# Side-chain substitutions in a minibinder against a DUF4926 protein

The target was a DUF4926 domain-containing protein from Pseudomonadota.

Target sequence: MNAHPATVDRHGNAVQLGDRVRILAVSPDPDMDEDDLDMFNDMIGSTCEVERIDDEGAAWVAIWWNGFDGPLLTTVGLAPGQMEKAAA

Starting binder sequence: NRASRVIAIFRYKSPNGVKRKAVGEAELDEKAVREVLELIFRELGVEDEELKRAVIEAVLAIVKKHLEAERPRIIAAGSVGNVRFLLRFQ

In silico complex, binder last:
């Protein structure tokens, strides 16, 4: 029986690197200011591509944040209940 | 397949603290994006011409990177001054 750090979406569908997932919920930092929280919540409903799956089963998607110092690539972690596998 | 359109979600906090939101959609070309951004600025009440220019430049740079990337990102976000935005490529 194979056991590996794999993840699933909220329906139990397998999620692997390169899969597209729809964001159903986000987990913003408690220190995030109100305007940044609004932007994080606006991500809900977006489709993203999974860049990494960590040992805890979170799927990480990449987002470009464009600030005054130029674009900053960041990643957002989605737990199984926070995503829904999308058609390619 | 590579995206052909972008949906832009913008938020603006005016100097007096009033928050506004606008959503626009454009084809992925500079003229279409500029036209949608002008409509968004009107809806948001953005009047500062330097701010508008900086936002346009930031959005166009992101669109250019998307069009040129081997594996383009499907969403991108940014902020310039009191303007914040999320771009969804479709």
């Amino acid at each position: 029986m194979n056991a590996h750090p794999a993840t699933v979406d909220r329906h139990g569908n397998a999620v692997q690197l390169g899969d597209r997932v729809r964001i159903l919920a986000v987990s913003p930092d408690p220190d995030m200011d109100e305007d940044d929280l609004d932007m994080f919540n606006d991500m809900i409903g977006s489709t993203c591509e999974v860049e990494r799956i960590d040992d805890e089963g979170a799927a990480w998607v990449a987002i470009w944040w464009n600030g005054f110092d130029g674009p900053l690539l960041t990643t957002v972690g989605l737990a199984p209940g926070q995503m829904e596998k999308a058609a390619a | 397949n590579r995206a052909s359109r972008v949906i832009a979600i913008f938020r603006y906090k005016s100097p007096n603290g009033v928050k506004r939101k606008a959503v626009g959609e454009a084809e992925l070309d500079e003229k279409a994006v500029r036209e949608v951004l002008e409509l968004i600025f009107r809806e948001l009440g953005v009047e500062d011409e330097e701010l508008k220019r900086a936002v346009i430049e930031a959005v166009l740079a992101i669109v250019k990177k998307h069009l040129e990337a081997e594996r383009p990102r499907i969403i991108a976000a940014g902020s310039v001054g009191n303007v914040r935005f999320l771009l969804r490529f479709q």

All structures and changes in binding described here came from computation, and none was measured.

## 1. L86E

The first round placed glutamate in the binder's fourth strand, where Leu86 rested against target Asp42 and Met43. Set against the starting design, which served as the baseline, the variant was predicted to bind less well. No reliable model of its complex emerged, but a carboxylate would probably repel target Asp42 and make a poor neighbour for the methionine.

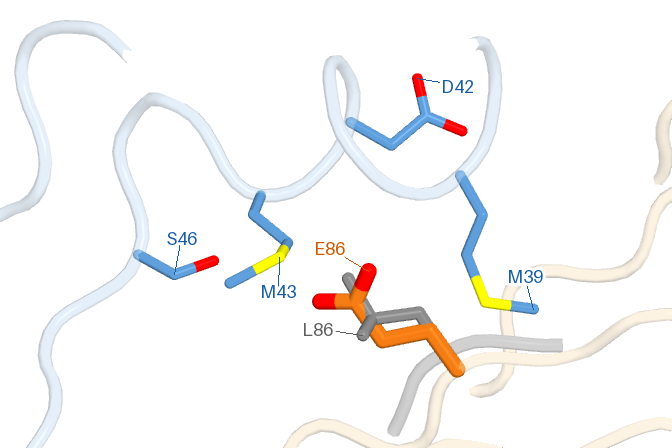
L86E beside target Met39, Asp42, Met43 and Ser46, with the old side chain in gray, the new one in orange and target residues in blue. Throughout, dashed lines are the polar contacts of just the one model drawn; the text goes by what most predictions agree on, which may be fewer bonds.

## 2. R84P

On the same strand, binder Arg84 formed a salt bridge with target Asp36 and touched Asp35 and Met39. Introducing proline gave looser predicted binding. The binder could not be placed with confidence. Proline removed both a positive charge and a backbone amide hydrogen, so a lost salt bridge or a distorted strand could have been responsible.

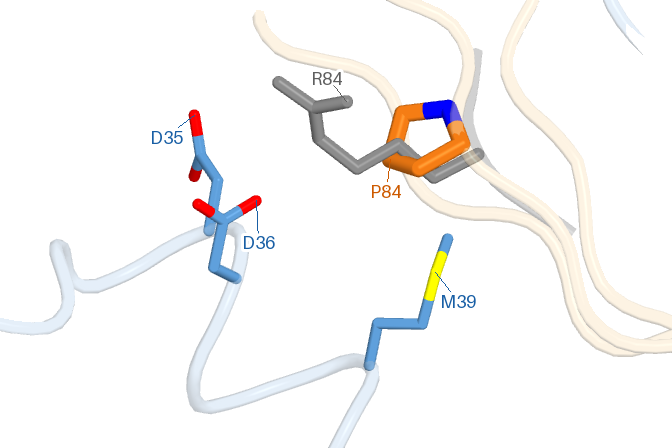
R84P with target Asp35, Asp36 and Met39.

## 3. R11Q

Arg11, on the binder's first strand, lay against target Asp38 and paired with Asp42. In silico, glutamine here lowered affinity. Although the bound arrangement was uncertain, the result suggested that a neutral amide could not stand in for a positive charge beside these aspartates.

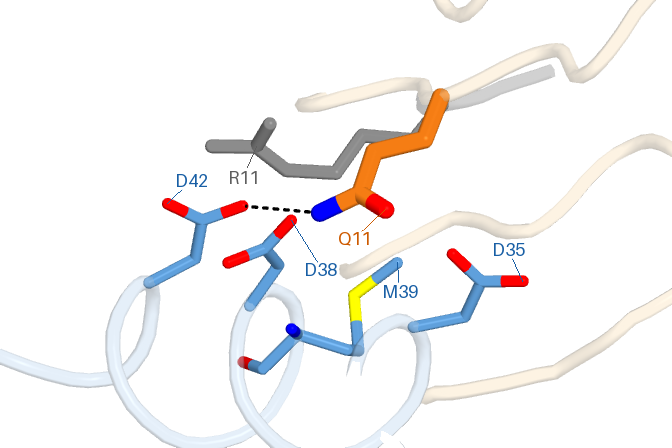
R11Q near target Asp35, Asp38, Met39 and Asp42.

## 4. A77R

Ala77, on the binder's third strand, made backbone hydrogen bonds with target Trp64 and Asn66 and touched Trp65. The A77R form was predicted to grip the target less tightly. It yielded no dependable complex, perhaps because a charged group was poorly tolerated among the target's nearby nonpolar side chains.

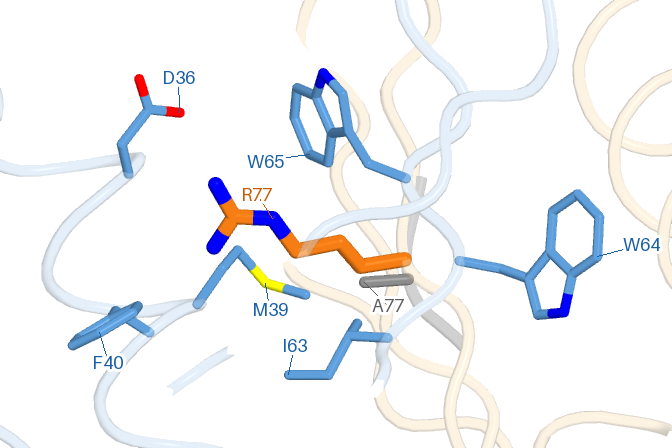
A77R among target Asp36, Met39, Phe40, Ile63, Trp64 and Trp65.

## 5. R11M

Methionine was tried in place of binder Arg11, the partner of target Asp38 and Asp42. According to the prediction, it made the binder worse at holding the target. The geometry was again unresolved. With polar and nonpolar neutral replacements both falling short, arginine's charge seemed the important property.

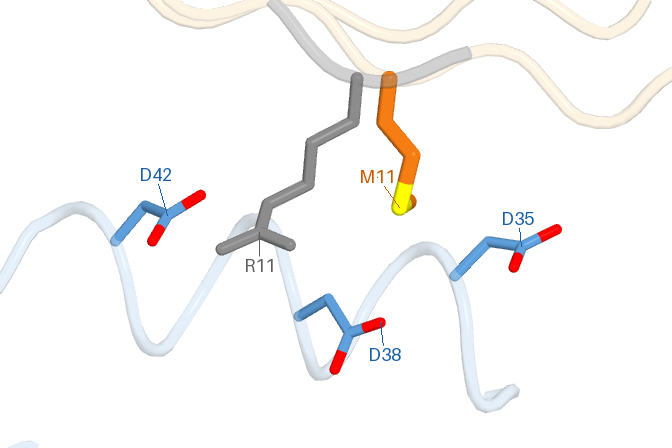
R11M with target Asp35, Asp38 and Asp42.

## 6. R73P

Proline replaced Arg73, a binder loop residue that formed a salt bridge with target Glu51 and touched Ala62. Compared with the baseline, its computed binding was superior, and R73P was carried forward.

Pro73 gave up the salt bridge and nestled against target Ala62, Ile63 and Trp64. Binder Ile75 also reached target Met43, while binder Ile62 and Ile74 parted from target Asn66 and Arg20, respectively. Nonpolar packing and a stiffer loop plausibly outweighed these losses.

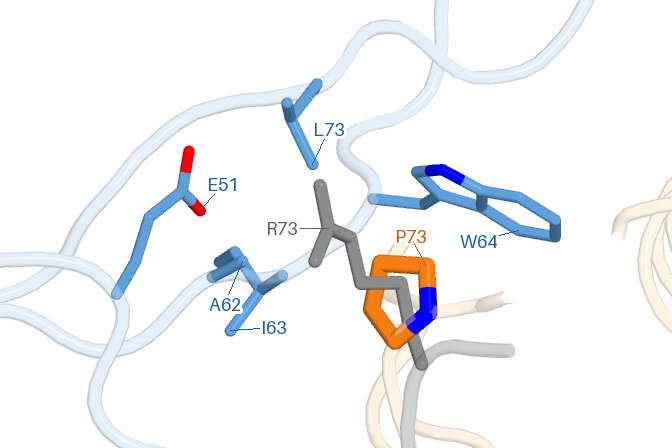
R73P beside target Glu51, Ala62, Ile63, Trp64 and Leu73.

## 7. A77E

In the new baseline, binder Ala77 touched target Met39 and Trp65 and paired with the backbone of Trp64 and Asn66. Introducing glutamate loosened the modelled binding. Those contacts all survived; binder Ile62 regained target Asn66, and binder Arg84 lost target Asp35. The likely cost was partly burying a negative charge against an already acidic target.

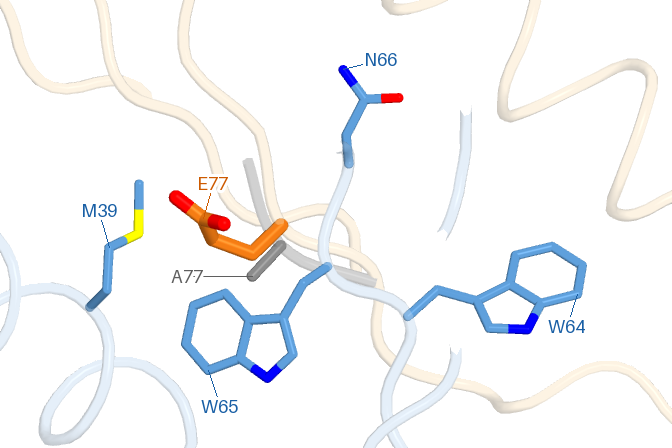
A77E with target Met39, Trp64, Trp65 and Asn66.

## 8. K13Y

Lys13, on the binder's first strand, formed a salt bridge with target Asp35. In silico, tyrosine left affinity about the same, and it was not retained. It leaned on target Asp35 and hydrogen-bonded to Asp38. Elsewhere, binder Ile62 met target Asn66, and binder Arg88 bonded to the backbone of target Ile44. These gains may have offset the lost charge pair.

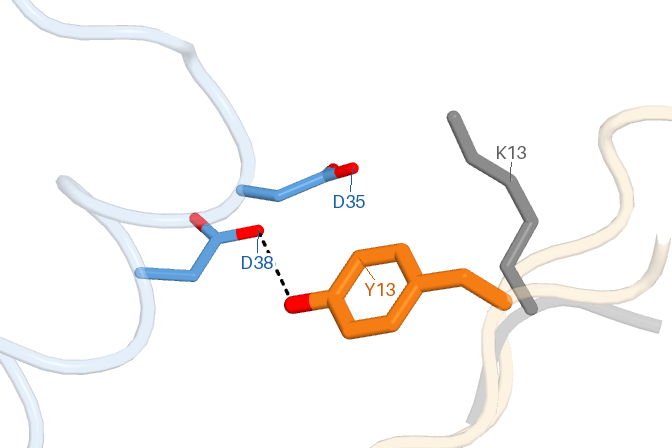
K13Y near target Asp35 and Asp38.

## 9. A77H

Histidine replaced binder Ala77, which sat against target Met39 and Trp65. This form was expected to grip less tightly than the baseline. His77 kept that packing and the backbone hydrogen bonds, but the salt bridge from binder Lys13 to target Asp35 disappeared. A rigid, polar ring probably suited this largely hydrophobic site poorly.

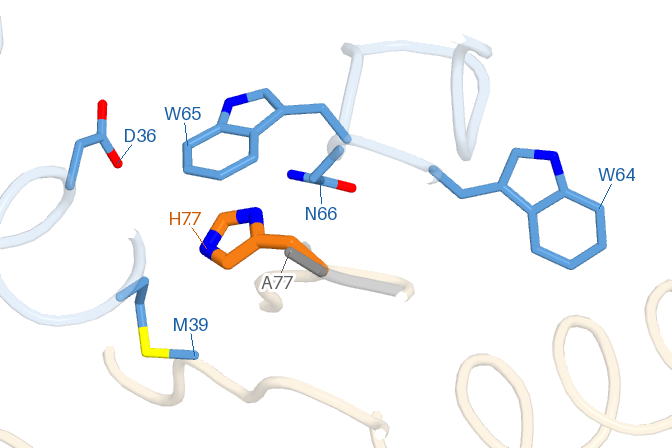
A77H among target Asp36, Met39, Trp64, Trp65 and Asn66.

## 10. K21E

Lys21, on the binder's second strand, only grazed target Asp42. According to the prediction, glutamate here weakened the binder's hold. It found no lasting partner on the target, although binder Ile62 picked up target Asn66. Direct contacts explained little, and longer-range repulsion from the acidic surface was a plausible cause.

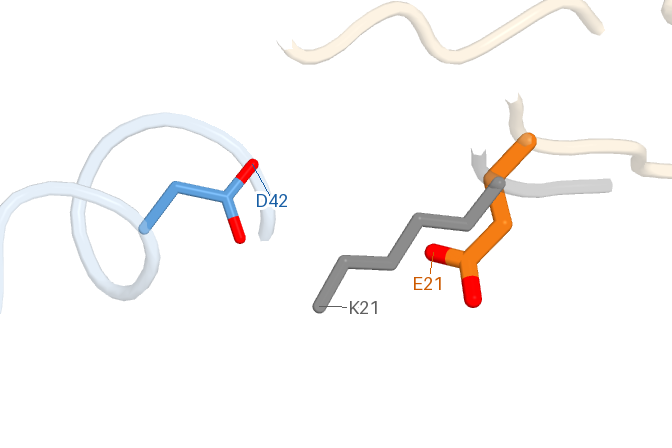
K21E with target Asp42.

## 11. K65R

Arginine replaced Lys65 in the binder's second helix, where the lysine lay along target Trp64 and Pro71. Predicted binding was essentially indistinguishable from the baseline, so lysine stayed. Arginine touched the same residues, suggesting that either long, basic side chain could serve.

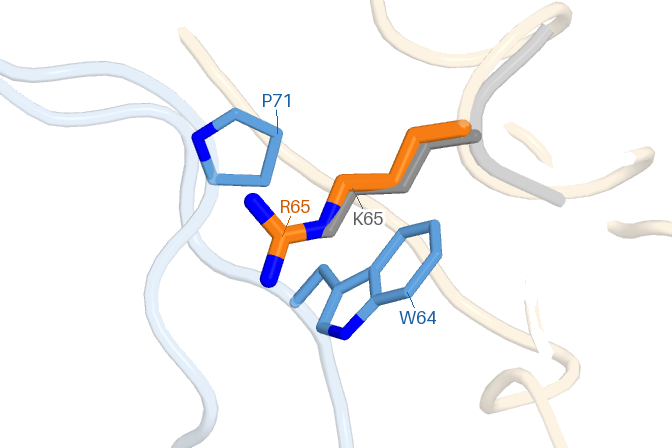
K65R beside target Trp64 and Pro71.

## 12. H66Y

The adjacent binder residue, His66, also contacted target Trp64. Introducing tyrosine gave tighter predicted binding, and H66Y joined R73P in the baseline. Tyr66 kept the tryptophan contact, while binder Pro73 additionally reached target Leu73. The larger ring may have covered the indole better and helped settle the neighbouring loop.

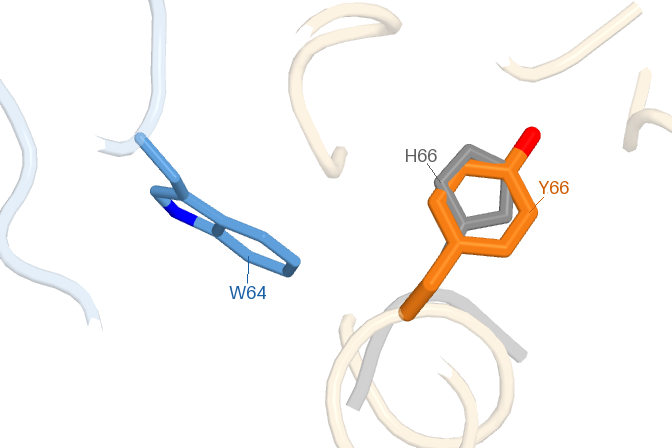
H66Y with target Trp64.

## 13. K13M

In this baseline, binder Lys13 made only marginal contact with target Asp35. In silico, replacing it with methionine lowered affinity. The new side chain also just brushed that aspartate, so contacts did not account for the difference. Methionine may have forfeited electrostatic attraction without the compensating hydrogen bond that tyrosine had offered.

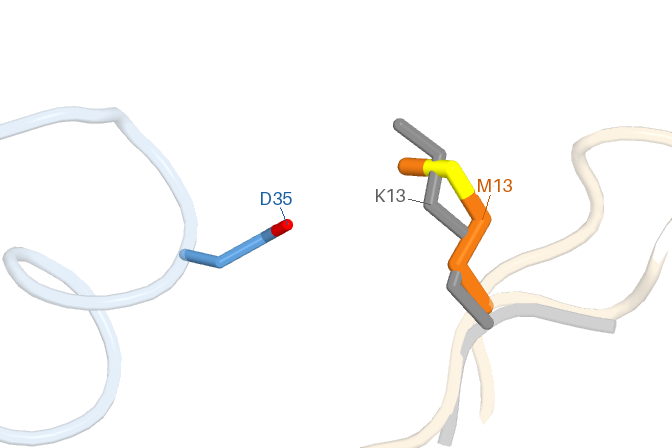
K13M near target Asp35.

## 14. P73Y

Binder Pro73 fitted against target Ala62, Ile63, Trp64 and Leu73. The P73Y form gripped less tightly in the calculation. Of those partners, tyrosine kept only Ala62 and Trp64. Binder Tyr66 and Ala69 also separated from target Trp64, and binder Lys65 lost a hydrogen bond to the backbone of target Pro71. The bulkier residue apparently disturbed the fit around the tryptophan.

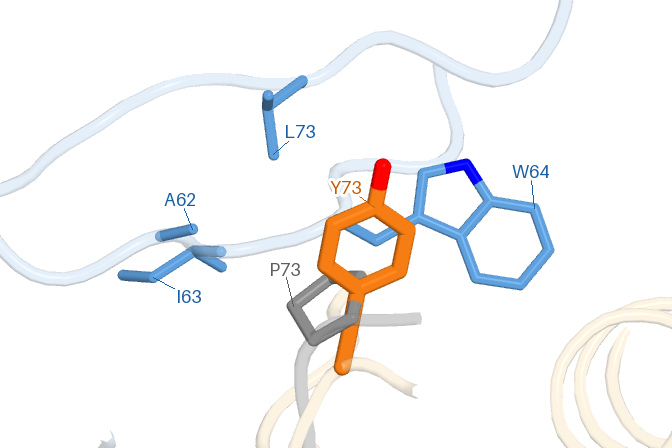
P73Y among target Ala62, Ile63, Trp64 and Leu73.

## 15. P73D

Aspartate was then substituted for binder Pro73 at the same nonpolar patch. According to the prediction, it made the binder far worse at holding the target.

Asp73 scarcely reached target Trp64, binder Ile62 and Lys65 came away from that ring, and the lysine's hydrogen bond to target Pro71 was lost. A new salt bridge from binder Arg11 to target Asp38 and a backbone bond from binder Ser79 to target Asn66 did not compensate. The short, charged residue probably supplied neither proline's nonpolar surface nor its rigidity.

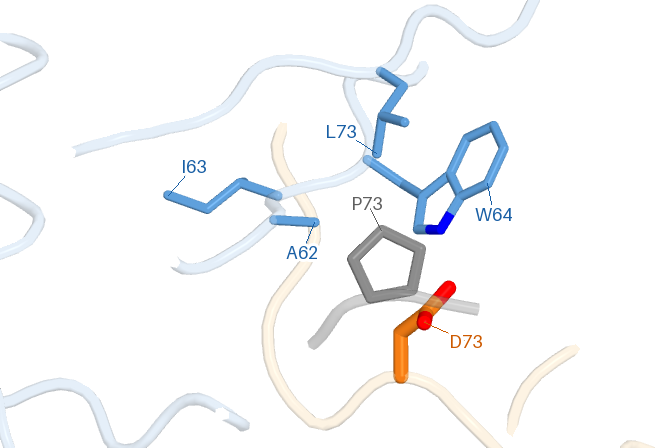
P73D with target Ala62, Ile63, Trp64 and Leu73.

## 16. A77M

This round put methionine in place of binder Ala77, which touched target Met39 and Trp65 and bonded to the backbone of Trp64 and Asn66. Set against the baseline, its predicted binding was far superior, and the substitution was kept.

Met77 preserved these contacts and extended to target Phe40, Met43 and Ile63, although binder Arg88 lost a hydrogen bond to the backbone of target Asp42. The flexible, nonpolar chain appeared to fill a pocket that alanine had left partly empty. Arginine, glutamate and histidine had therefore probably suffered from polarity or shape more than from size alone.

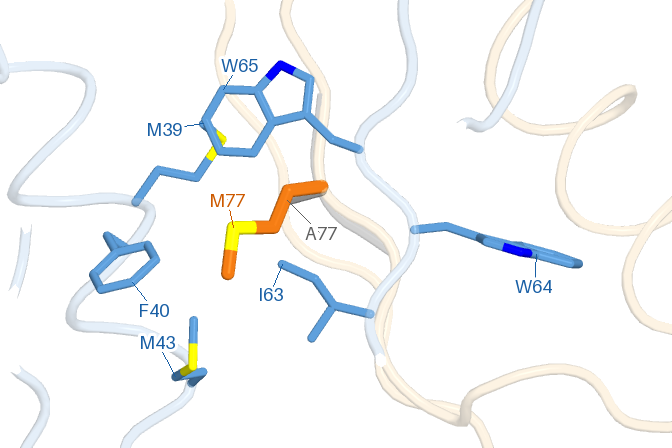
A77M among target Met39, Phe40, Met43, Ile63, Trp64 and Trp65.

## The resulting design and the target's preferences

The best design combined H66Y/R73P/A77M and was predicted to bind far better than the start, with a confidently modelled interface.

Final binder sequence: NRASRVIAIFRYKSPNGVKRKAVGEAELDEKAVREVLELIFRELGVEDEELKRAVIEAVLAIVKKYLEAERPPIIAMGSVGNVRFLLRFQ

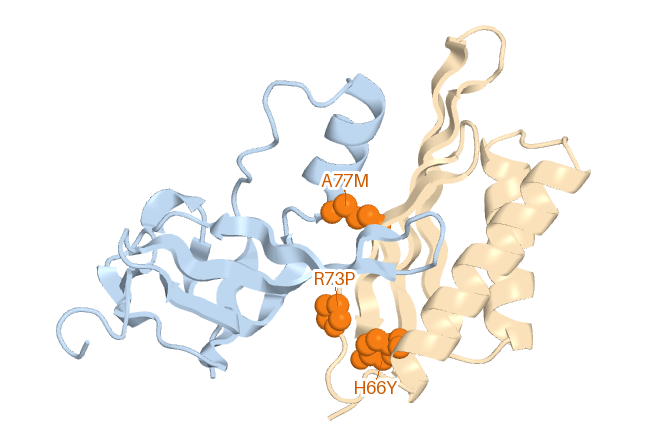
The whole final complex, with the target in pale blue, the binder in pale orange and the H66Y/R73P/A77M side chains as orange spheres.

The predictions favored a hydrophobic centre built on strand pairing, with binder Ile75 and Met77 bonding to the target backbone at Trp64 and, for Met77, Asn66. Binder position 77 did best with a long, flexible, nonpolar side chain, position 73 with compact proline, and position 66 with tyrosine. The last two helped enclose target Trp64, as did binder position 65, where lysine and arginine served about equally.

Around this centre, the predictions favored positive charge facing the target's acidic stretch from Asp33 to Asp42. Binder Arg11, Lys13 and Arg84 supplied it, along with the untested Lys19, although tyrosine was tolerated at position 13. The binder choices they disfavored were polar or charged residues at 77, bulky or charged residues at 73 (especially aspartate), glutamate at 21 or 86, proline at 84, methionine at 13, and neutral replacements for Arg11.